# Reading the interface between a minibinder and MutS

The starting design is a 93-residue helical minibinder that rests two helices against the DNA mismatch repair protein MutS from Mycoplasmatota. The target sequence may represent just one domain.

Target: MPSLSKGVLMGFQIDLHGKDSIEATAVVENALFSLESSDLYDYVDIVVGNGQGIIRHVALEIIEEQNFSYDFPNPRQAMIRVYKK

Starting design: MRDEEEIILYFIRTFFPFLIRDADRLLDLHPDIDAEELRSILEKQFERRYRFLLRRFDDDEEREDVRNEFRRFEREVMREIMEELARRRRRRD

Backbone model:
């Protein structure tokens, strides 16, 4: 019997490409807030540009500080998937 | 103080796309939602973001200043969101 659609996760994506630390902080905090404040989404994918190690670090610090679970669905870690608590 | 003001401004500037996306999704799920109910939901999201911003300030006077700025912004942004959603609903007819 095919198992259809049970546990299908709904998500959205934000893109930190080209943002500085202030902008990235604001976008990430808004995204995590949307994730937690509604029943619309199960996760958010945060896209970080190549060569944006500082911005990736900023995003991860915020995610960890607020105790969110996350993983890296992309082997190159260009995307951080953050799950609703 | 100037750096924190910049963070607040950027936080507010990035608010609009997230609220529009959430409101649009709510309209997809609840096409008959009335404007007052939608406003109530969005006001709750503003209130929760407001509380998040206040964690950056310890002083009561600073918190009062942030409150005044945020409430003014909330009224302006809410008006724009409700107008944008009304425009989107007319285009679906």

Binder helix 1 runs along the target from Ile22 past Asn30 to Leu40 and Tyr41, while helix 2 lies beside it over target Glu29, Phe33 and Ser37. Below, residues belong to the binder unless marked as the target's.

All structures and binding effects here come from computation, not experiment. Each variant is built on the incumbent, the best design so far, and compared with it.

## Helix 1 near target Phe12

Arg21, in helix 1, lies against target Phe12. What does Arg21Leu do? It is expected to reduce affinity, and the variant has no reliable docked position. Leucine is hydrophobic, but may lack the reach of arginine, whose flat, charged tip can sit against an aromatic ring.

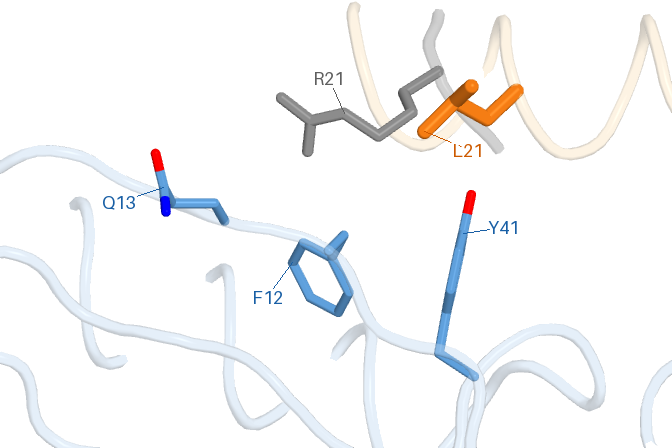
Arg21Leu near target Phe12, Gln13 and Tyr41, with the old side chain gray, the new one orange and target residues blue. Here and below, any dashes link polar atoms that lie close in one sampled model; the text goes by what most predictions agree on, which may be fewer bonds.

How does Arg21Asp fare at that same contact with target Phe12? Predicted binding is weaker, with no trustworthy placement. Aspartate is short and negatively charged, probably a poor partner for the electron-rich face of a ring.

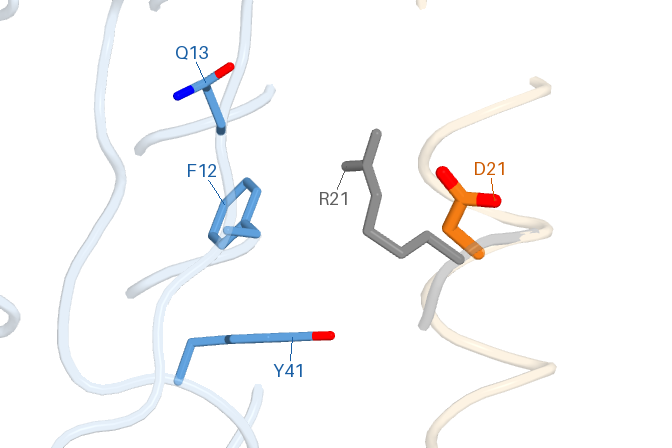
Arg21Asp beside target Phe12, Gln13 and Tyr41.

Phe18, also in helix 1, nestles among target Phe12, Ile14, Val27, Asn30 and Ala31. What follows from Phe18Trp? The change is predicted to be harmful, and the docking becomes uncertain. The larger double ring may not fit this mostly nonpolar hollow.

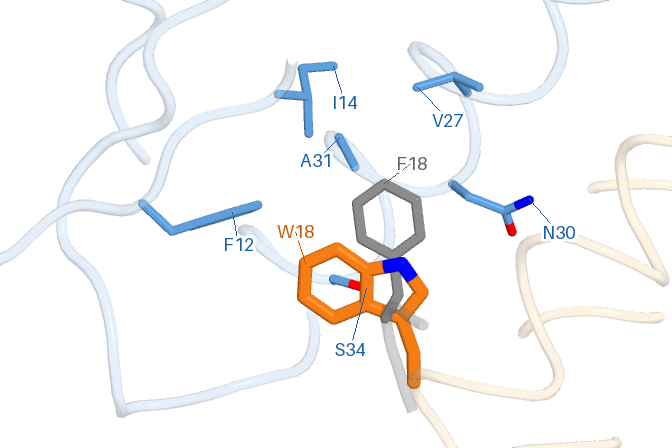
Phe18Trp among target Phe12, Ile14, Val27, Asn30 and Ala31.

## Across both helices

Arg25 leans on target Leu40. In helix 2, Gln45 hydrogen-bonds to target Ser37, while Arg49 bonds to target Asn30 and Ser34 and covers target Phe33. What happens with Arg25Ala, Gln45Glu and Arg49Lys together? By the model, the variant is less likely to bind, and it finds no convincing position. Alanine has less reach and lysine fewer hydrogen-bond donors than arginine, but no one change can be blamed.

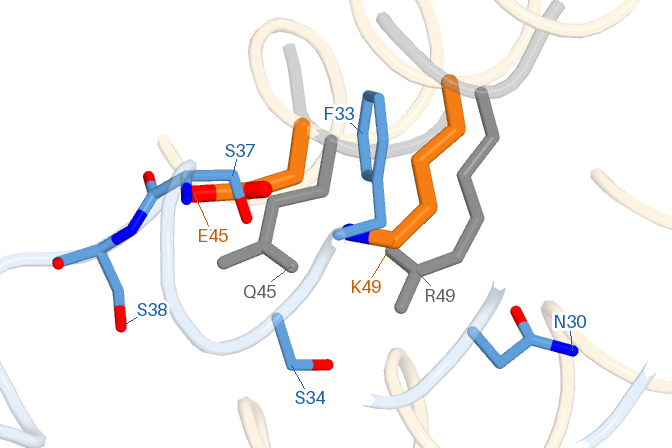
Gln45Glu and Arg49Lys near target Asn30, Phe33, Ser34 and Ser37.

Thr14 touches target Val27 and bonds to target Asn30. Asp22 meets target Leu40 and bonds to target Tyr41, and Phe52 rests on target Glu29 and Phe33. How do Thr14Phe, Asp22His and Phe52Lys compare? They make a poorer predicted binder whose placement is unclear. Crowding at position 14, altered hydrogen bonding at 22 or the missing ring at 52 could each contribute.

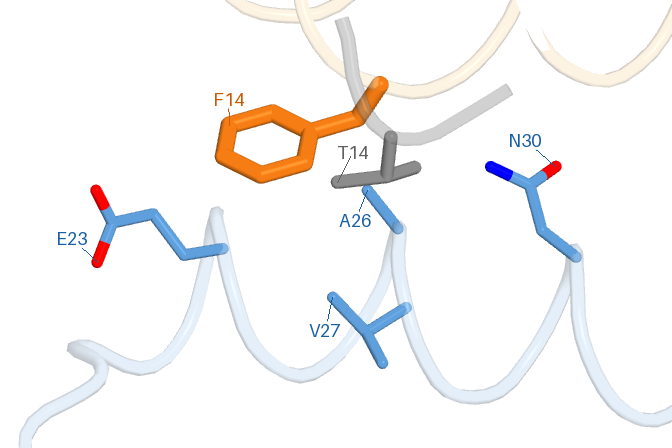
Thr14Phe beside target Glu23, Ala26, Val27 and Asn30.

With Phe18 in its hollow, Arg25 on target Leu40 and Gln45 bonded to target Ser37, what comes of Phe18Tyr, Arg25Asn and Gln45Phe? The set is expected to reduce affinity, and no dependable complex emerges. Tyrosine may push a hydroxyl into nonpolar surroundings, though the other changes could matter as much.

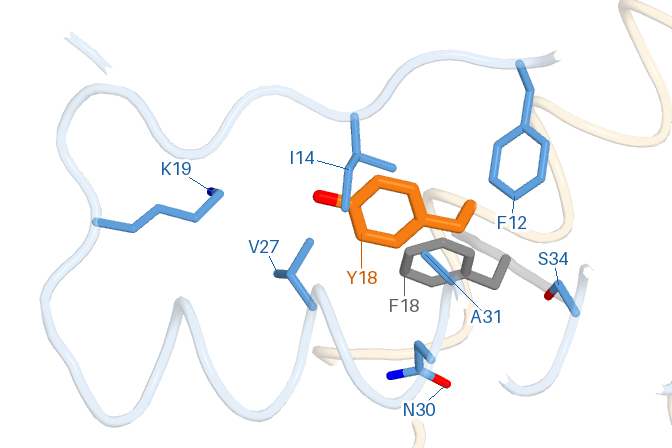
Phe18Tyr among target Phe12, Ile14, Val27, Asn30 and Ala31.

Glu6 only grazes target Ile22, as Leu29 does target Leu40, whereas Arg49 engages target Asn30, Phe33 and Ser34. What is the effect of Glu6Ile, Leu29Thr and Arg49Thr? Predicted binding weakens, and the arrangement is left in doubt. Threonine may be too short to cover target Phe33, although this variant does not isolate it.

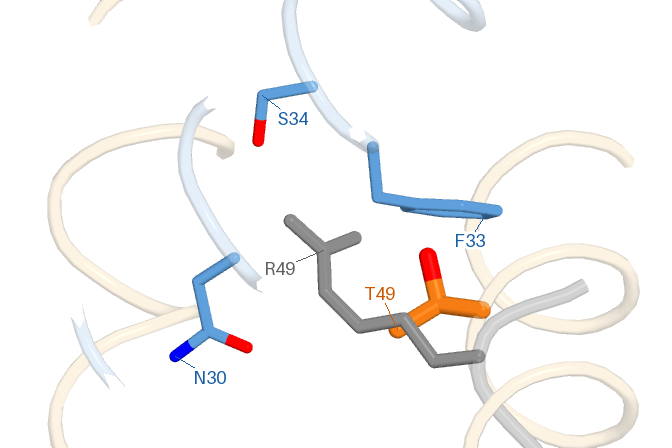
Arg49Thr facing target Asn30, Phe33 and Ser34.

Phe18Leu, Asp22Asn and Leu29Gly alter the ring in the hollow, the partner of target Tyr41 and a faint contact with target Leu40. How does this variant do? It is a poorer predicted binder and cannot be placed with confidence. Leucine may underfill the hollow, asparagine removes a charge, and glycine tends to loosen helices; their effects cannot be separated.

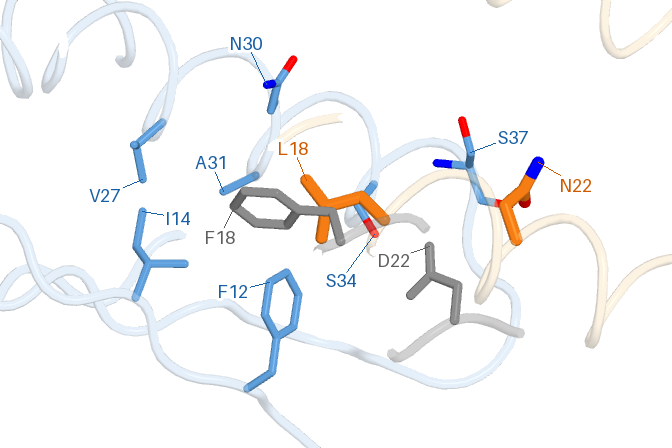
Phe18Leu and Asp22Asn near target Phe12, Ile14, Val27, Asn30, Ser34 and Ser37.

## Along helix 1

Tyr10 lies over target Ile22 and Glu23. What does Tyr10His bring? The model finds binding less likely and offers no firm docking. Histidine may suit this partly nonpolar surface less well, which need not mean that tyrosine is required.

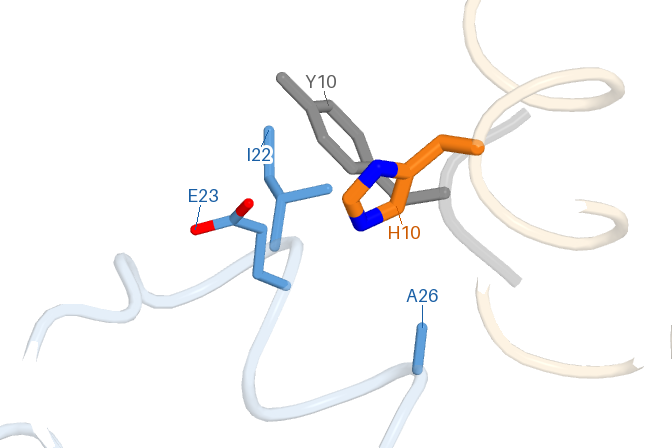
Tyr10His next to target Ile22, Glu23 and Ala26.

Ile7 just brushes target Ile22. Does Ile7Lys make a difference? It is predicted to be harmful, leaving the binder's position unresolved. So faint a contact hardly explains the result.

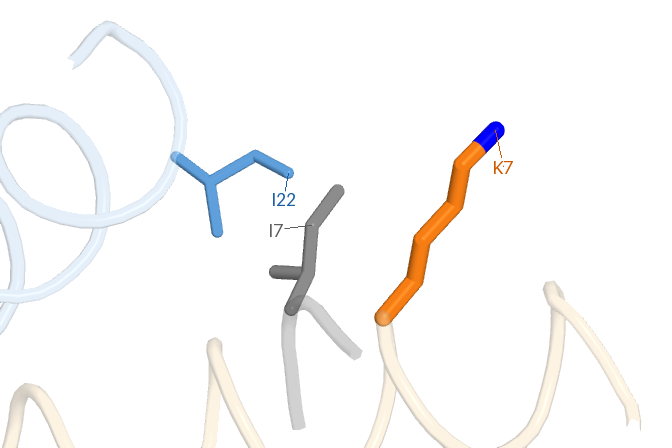
Ile7Lys near target Ile22.

Arg21Tyr puts a ring where arginine meets target Phe12. How does it compare? Predicted binding is weaker, again without a credible placement. Since leucine, aspartate and tyrosine all fall short, the position seems to favor arginine's combination of length, flexibility and positive charge.

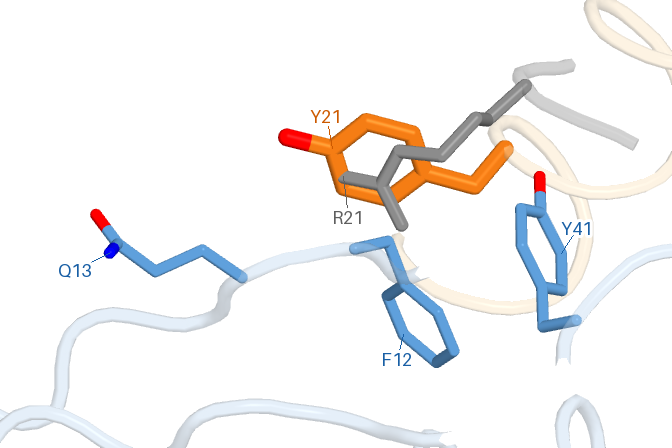
Arg21Tyr beside target Phe12, Gln13 and Tyr41.

What happens when Ile7Val, at the faint contact with target Ile22, joins Phe18Trp in the hollow and Arg25Met at target Leu40? The combination is expected to reduce affinity, and its docking is unreliable. Phe18Trp is unfavorable alone and may be enough to account for this.

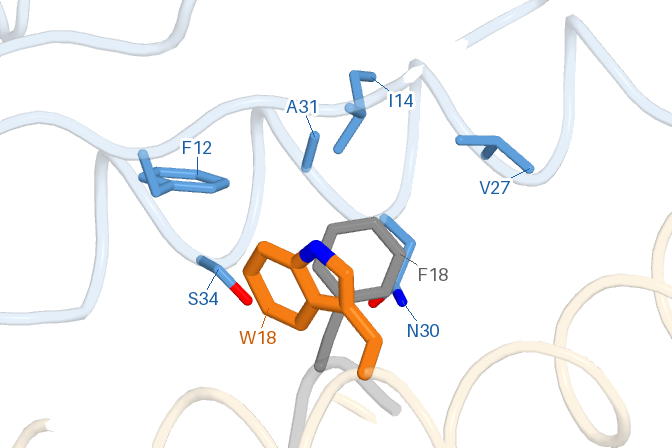
Phe18Trp surrounded by target Phe12, Ile14, Val27, Asn30 and Ala31.

Tyr10 covers target Ile22 and Glu23, Phe18 fills the hollow, and Arg25 meets target Leu40. What about Tyr10Gln, Phe18Trp and Arg25Tyr? This is a poorer predicted binder with no settled position. The tryptophan is again a suspect, so little can be inferred about its companions.

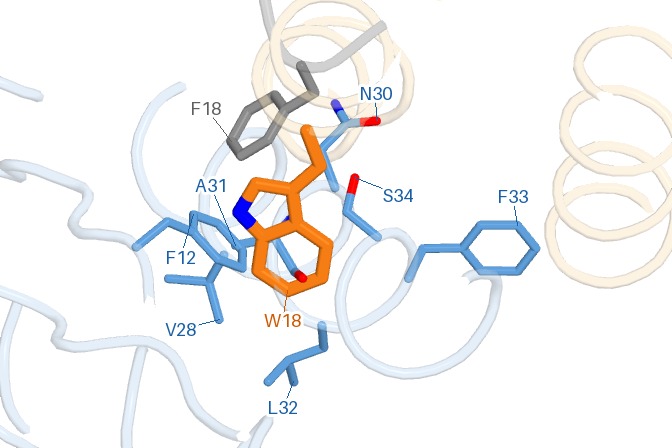
Phe18Trp with target Phe12, Asn30, Ala31, Phe33 and Ser34.

Phe11 presses against target Asn30, with a backbone hydrogen bond between them. What does Phe11Ile do? It is expected to enhance affinity, and the variant becomes the incumbent. Ile11 keeps the backbone bond and now sits on target Ala26. Tyr10 also reaches target Ala26, Phe15 meets target Phe33, and Phe18 adds target Ser34. In exchange, Tyr10 leaves target Ile22, Thr14 leaves target Val27, and Gln45 loses its bond to target Ser37. The compact, branched side chain probably lets the helix settle more comfortably against the target.

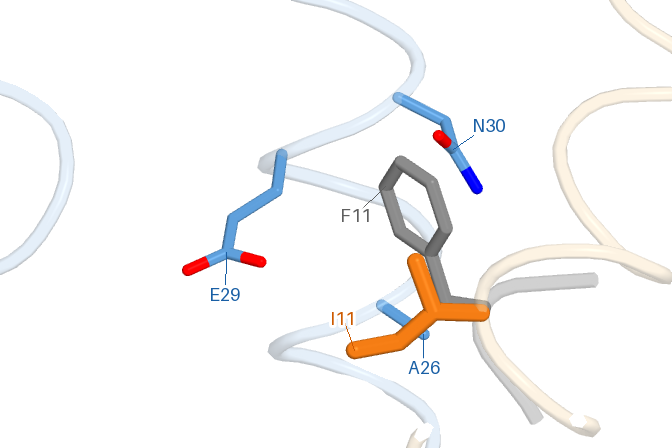
Phe11Ile against target Ala26, Glu29 and Asn30.

## The rim and the target Phe33 face

Asp3, near the binder's N-terminus, has no lasting target contact. How does Asp3Arg fare on the Ile11 incumbent? The variant is less likely to bind, by the model, and its placement is uncertain. The contacts offer no explanation.

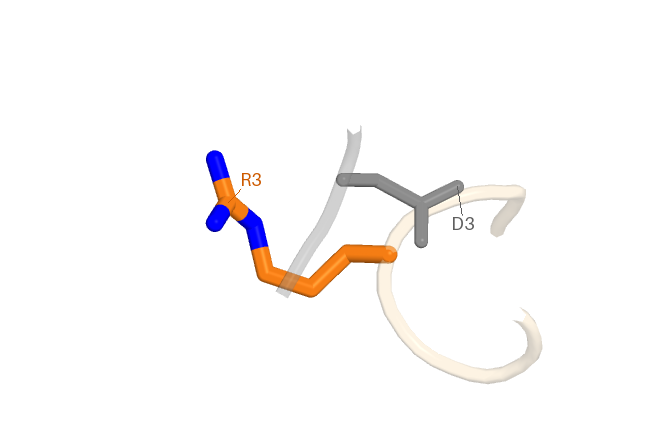
Asp3Arg, with no target residue near enough to be drawn.

Phe15 now rests on target Asn30 and Phe33, Leu29 touches target Leu4, and Gln45 skims target Phe33, Ser37 and Ser38. What results from Phe15Glu, Leu29Tyr and Gln45Leu? Predicted binding is far weaker, and no convincing complex forms. Replacing a packed ring with a carboxylate is a plausible cause, though it is not tested alone.

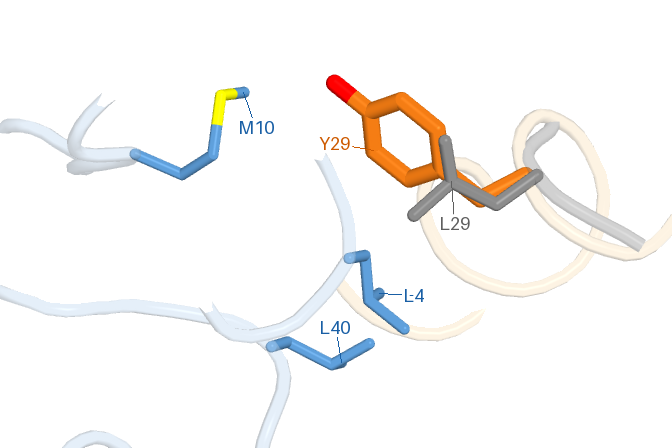
Leu29Tyr near target Leu4, Met10 and Leu40.

Tyr10 lies on target Glu23 and Ala26, Leu19 has no regular target partner, and Arg49 bonds to target Asn30 while covering target Phe33. What do Tyr10Ala, Leu19Gln and Arg49Trp do together? They give a far better predicted binder, and all three pass into the new incumbent.

Trp49 spreads across target Glu29, Asn30 and Phe33. Ala10 lightly touches target Ile22 and Ala26, and Gln19 grazes target Phe33 and Ser34. Ile11 gains target Glu29, Thr14 gains target Ala26, and Asp22 packs against target Tyr41. Lost are the Thr14 bond to target Asn30 and the contacts of Phe15 with target Phe33 and Phe18 with target Phe12. A broad indole may suit this exposed face, and alanine may let helix 1 settle differently, but the credit belongs to the set.

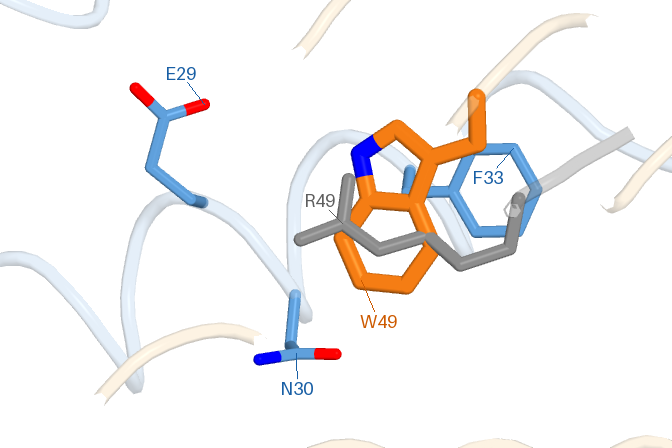
Arg49Trp over target Glu29, Asn30 and Phe33.

Asp3 and the helix 2 residues Ile41 and Arg48 make no persistent target contacts in this incumbent. What is the outcome of Asp3Arg, Ile41Arg and Arg48Glu? The trio is predicted to be helpful and is carried forward. Arg3 hydrogen-bonds to target Ser21 and lies against target Ile22, and Phe46 gains target Phe33, while Arg41 and Glu48 have no steady target partners. Because Asp3Arg alone was unfavorable earlier, any benefit from it probably depends on its companions or on the intervening changes.

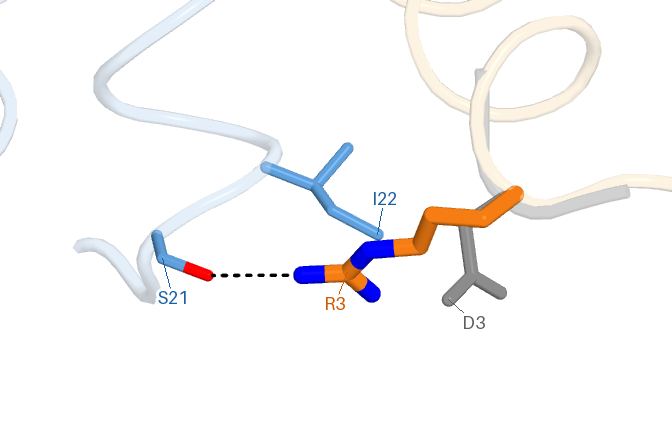
Asp3Arg beside target Ser21 and Ile22.

Asp22 now hydrogen-bonds to target Ser34 and Tyr41 and nestles against target Leu40 and Tyr41. How does Asp22Leu compare? It is expected to reduce affinity greatly and yields no reliable docking, so the incumbent stays. Leucine could match the nonpolar neighbors, but its side chain cannot accept bonds from the two hydroxyls. The histidine and asparagine variants, though both carry other changes, also fit a preference for a carboxylate.

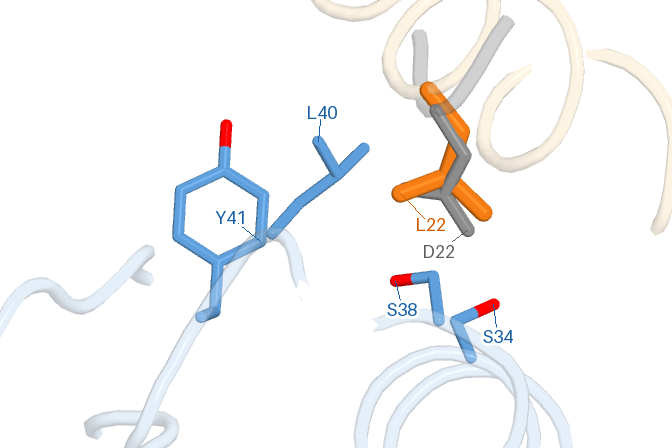
Asp22Leu among target Ser34, Ser38, Leu40 and Tyr41.

## The resulting design

The best design carries Asp3Arg, Tyr10Ala, Phe11Ile, Leu19Gln, Ile41Arg, Arg48Glu and Arg49Trp. It is a far better predicted binder than the start, and its interface is modelled with confidence.

Final design: MRREEEIILAIIRTFFPFQIRDADRLLDLHPDIDAEELRSRLEKQFEEWYRFLLRRFDDDEEREDVRNEFRRFEREVMREIMEELARRRRRRD

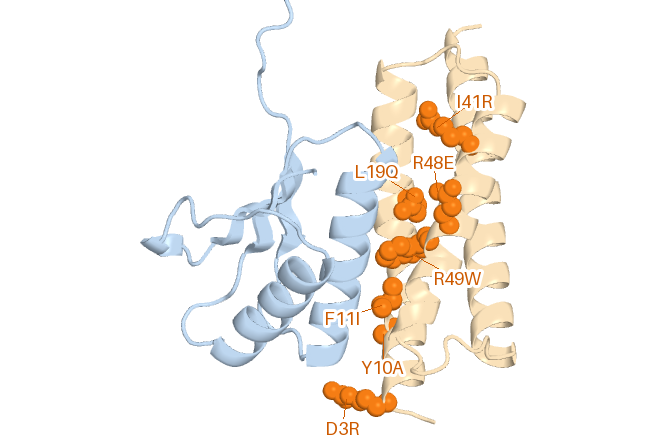
The whole final complex, with the target pale blue, the binder pale orange and side chains that differ from the start as orange spheres.

## What this target wants

Along helix 1, the predictions favor compact, branched Ile11 over target Ala26 and Glu29, and Phe18 in the hollow lined by target Ile14, Val27, Asn30 and Ala31. Long, positive Arg21 lies on target Phe12, and in the final model both it and the Asp22 carboxylate bond to target Ser34 and Tyr41. Positions 11, 18, 21 and 22 have the clearest support, each having been changed alone.

On helix 2, the favored design covers target Phe33 with aromatic Phe46 and Trp49. Arg55 and Arg56 form salt bridges with target Glu29, and Arg55 also pairs with target Glu65. At the edges, Arg3 reaches target Ser21, Arg25 rests on target Leu40, and position 10 accepts a small alanine. These preferences are less certain, resting on grouped changes or modelled contacts.

The predictions argue against tryptophan at 18, leucine at 22, histidine at 10, lysine at 7, and leucine, aspartate or tyrosine at 21. More tentatively, they discourage tyrosine or leucine at 18 and glutamate at 15. Overall, they favor side chains sized to the target's nonpolar patches, with polar partners kept for its hydroxyls and acids.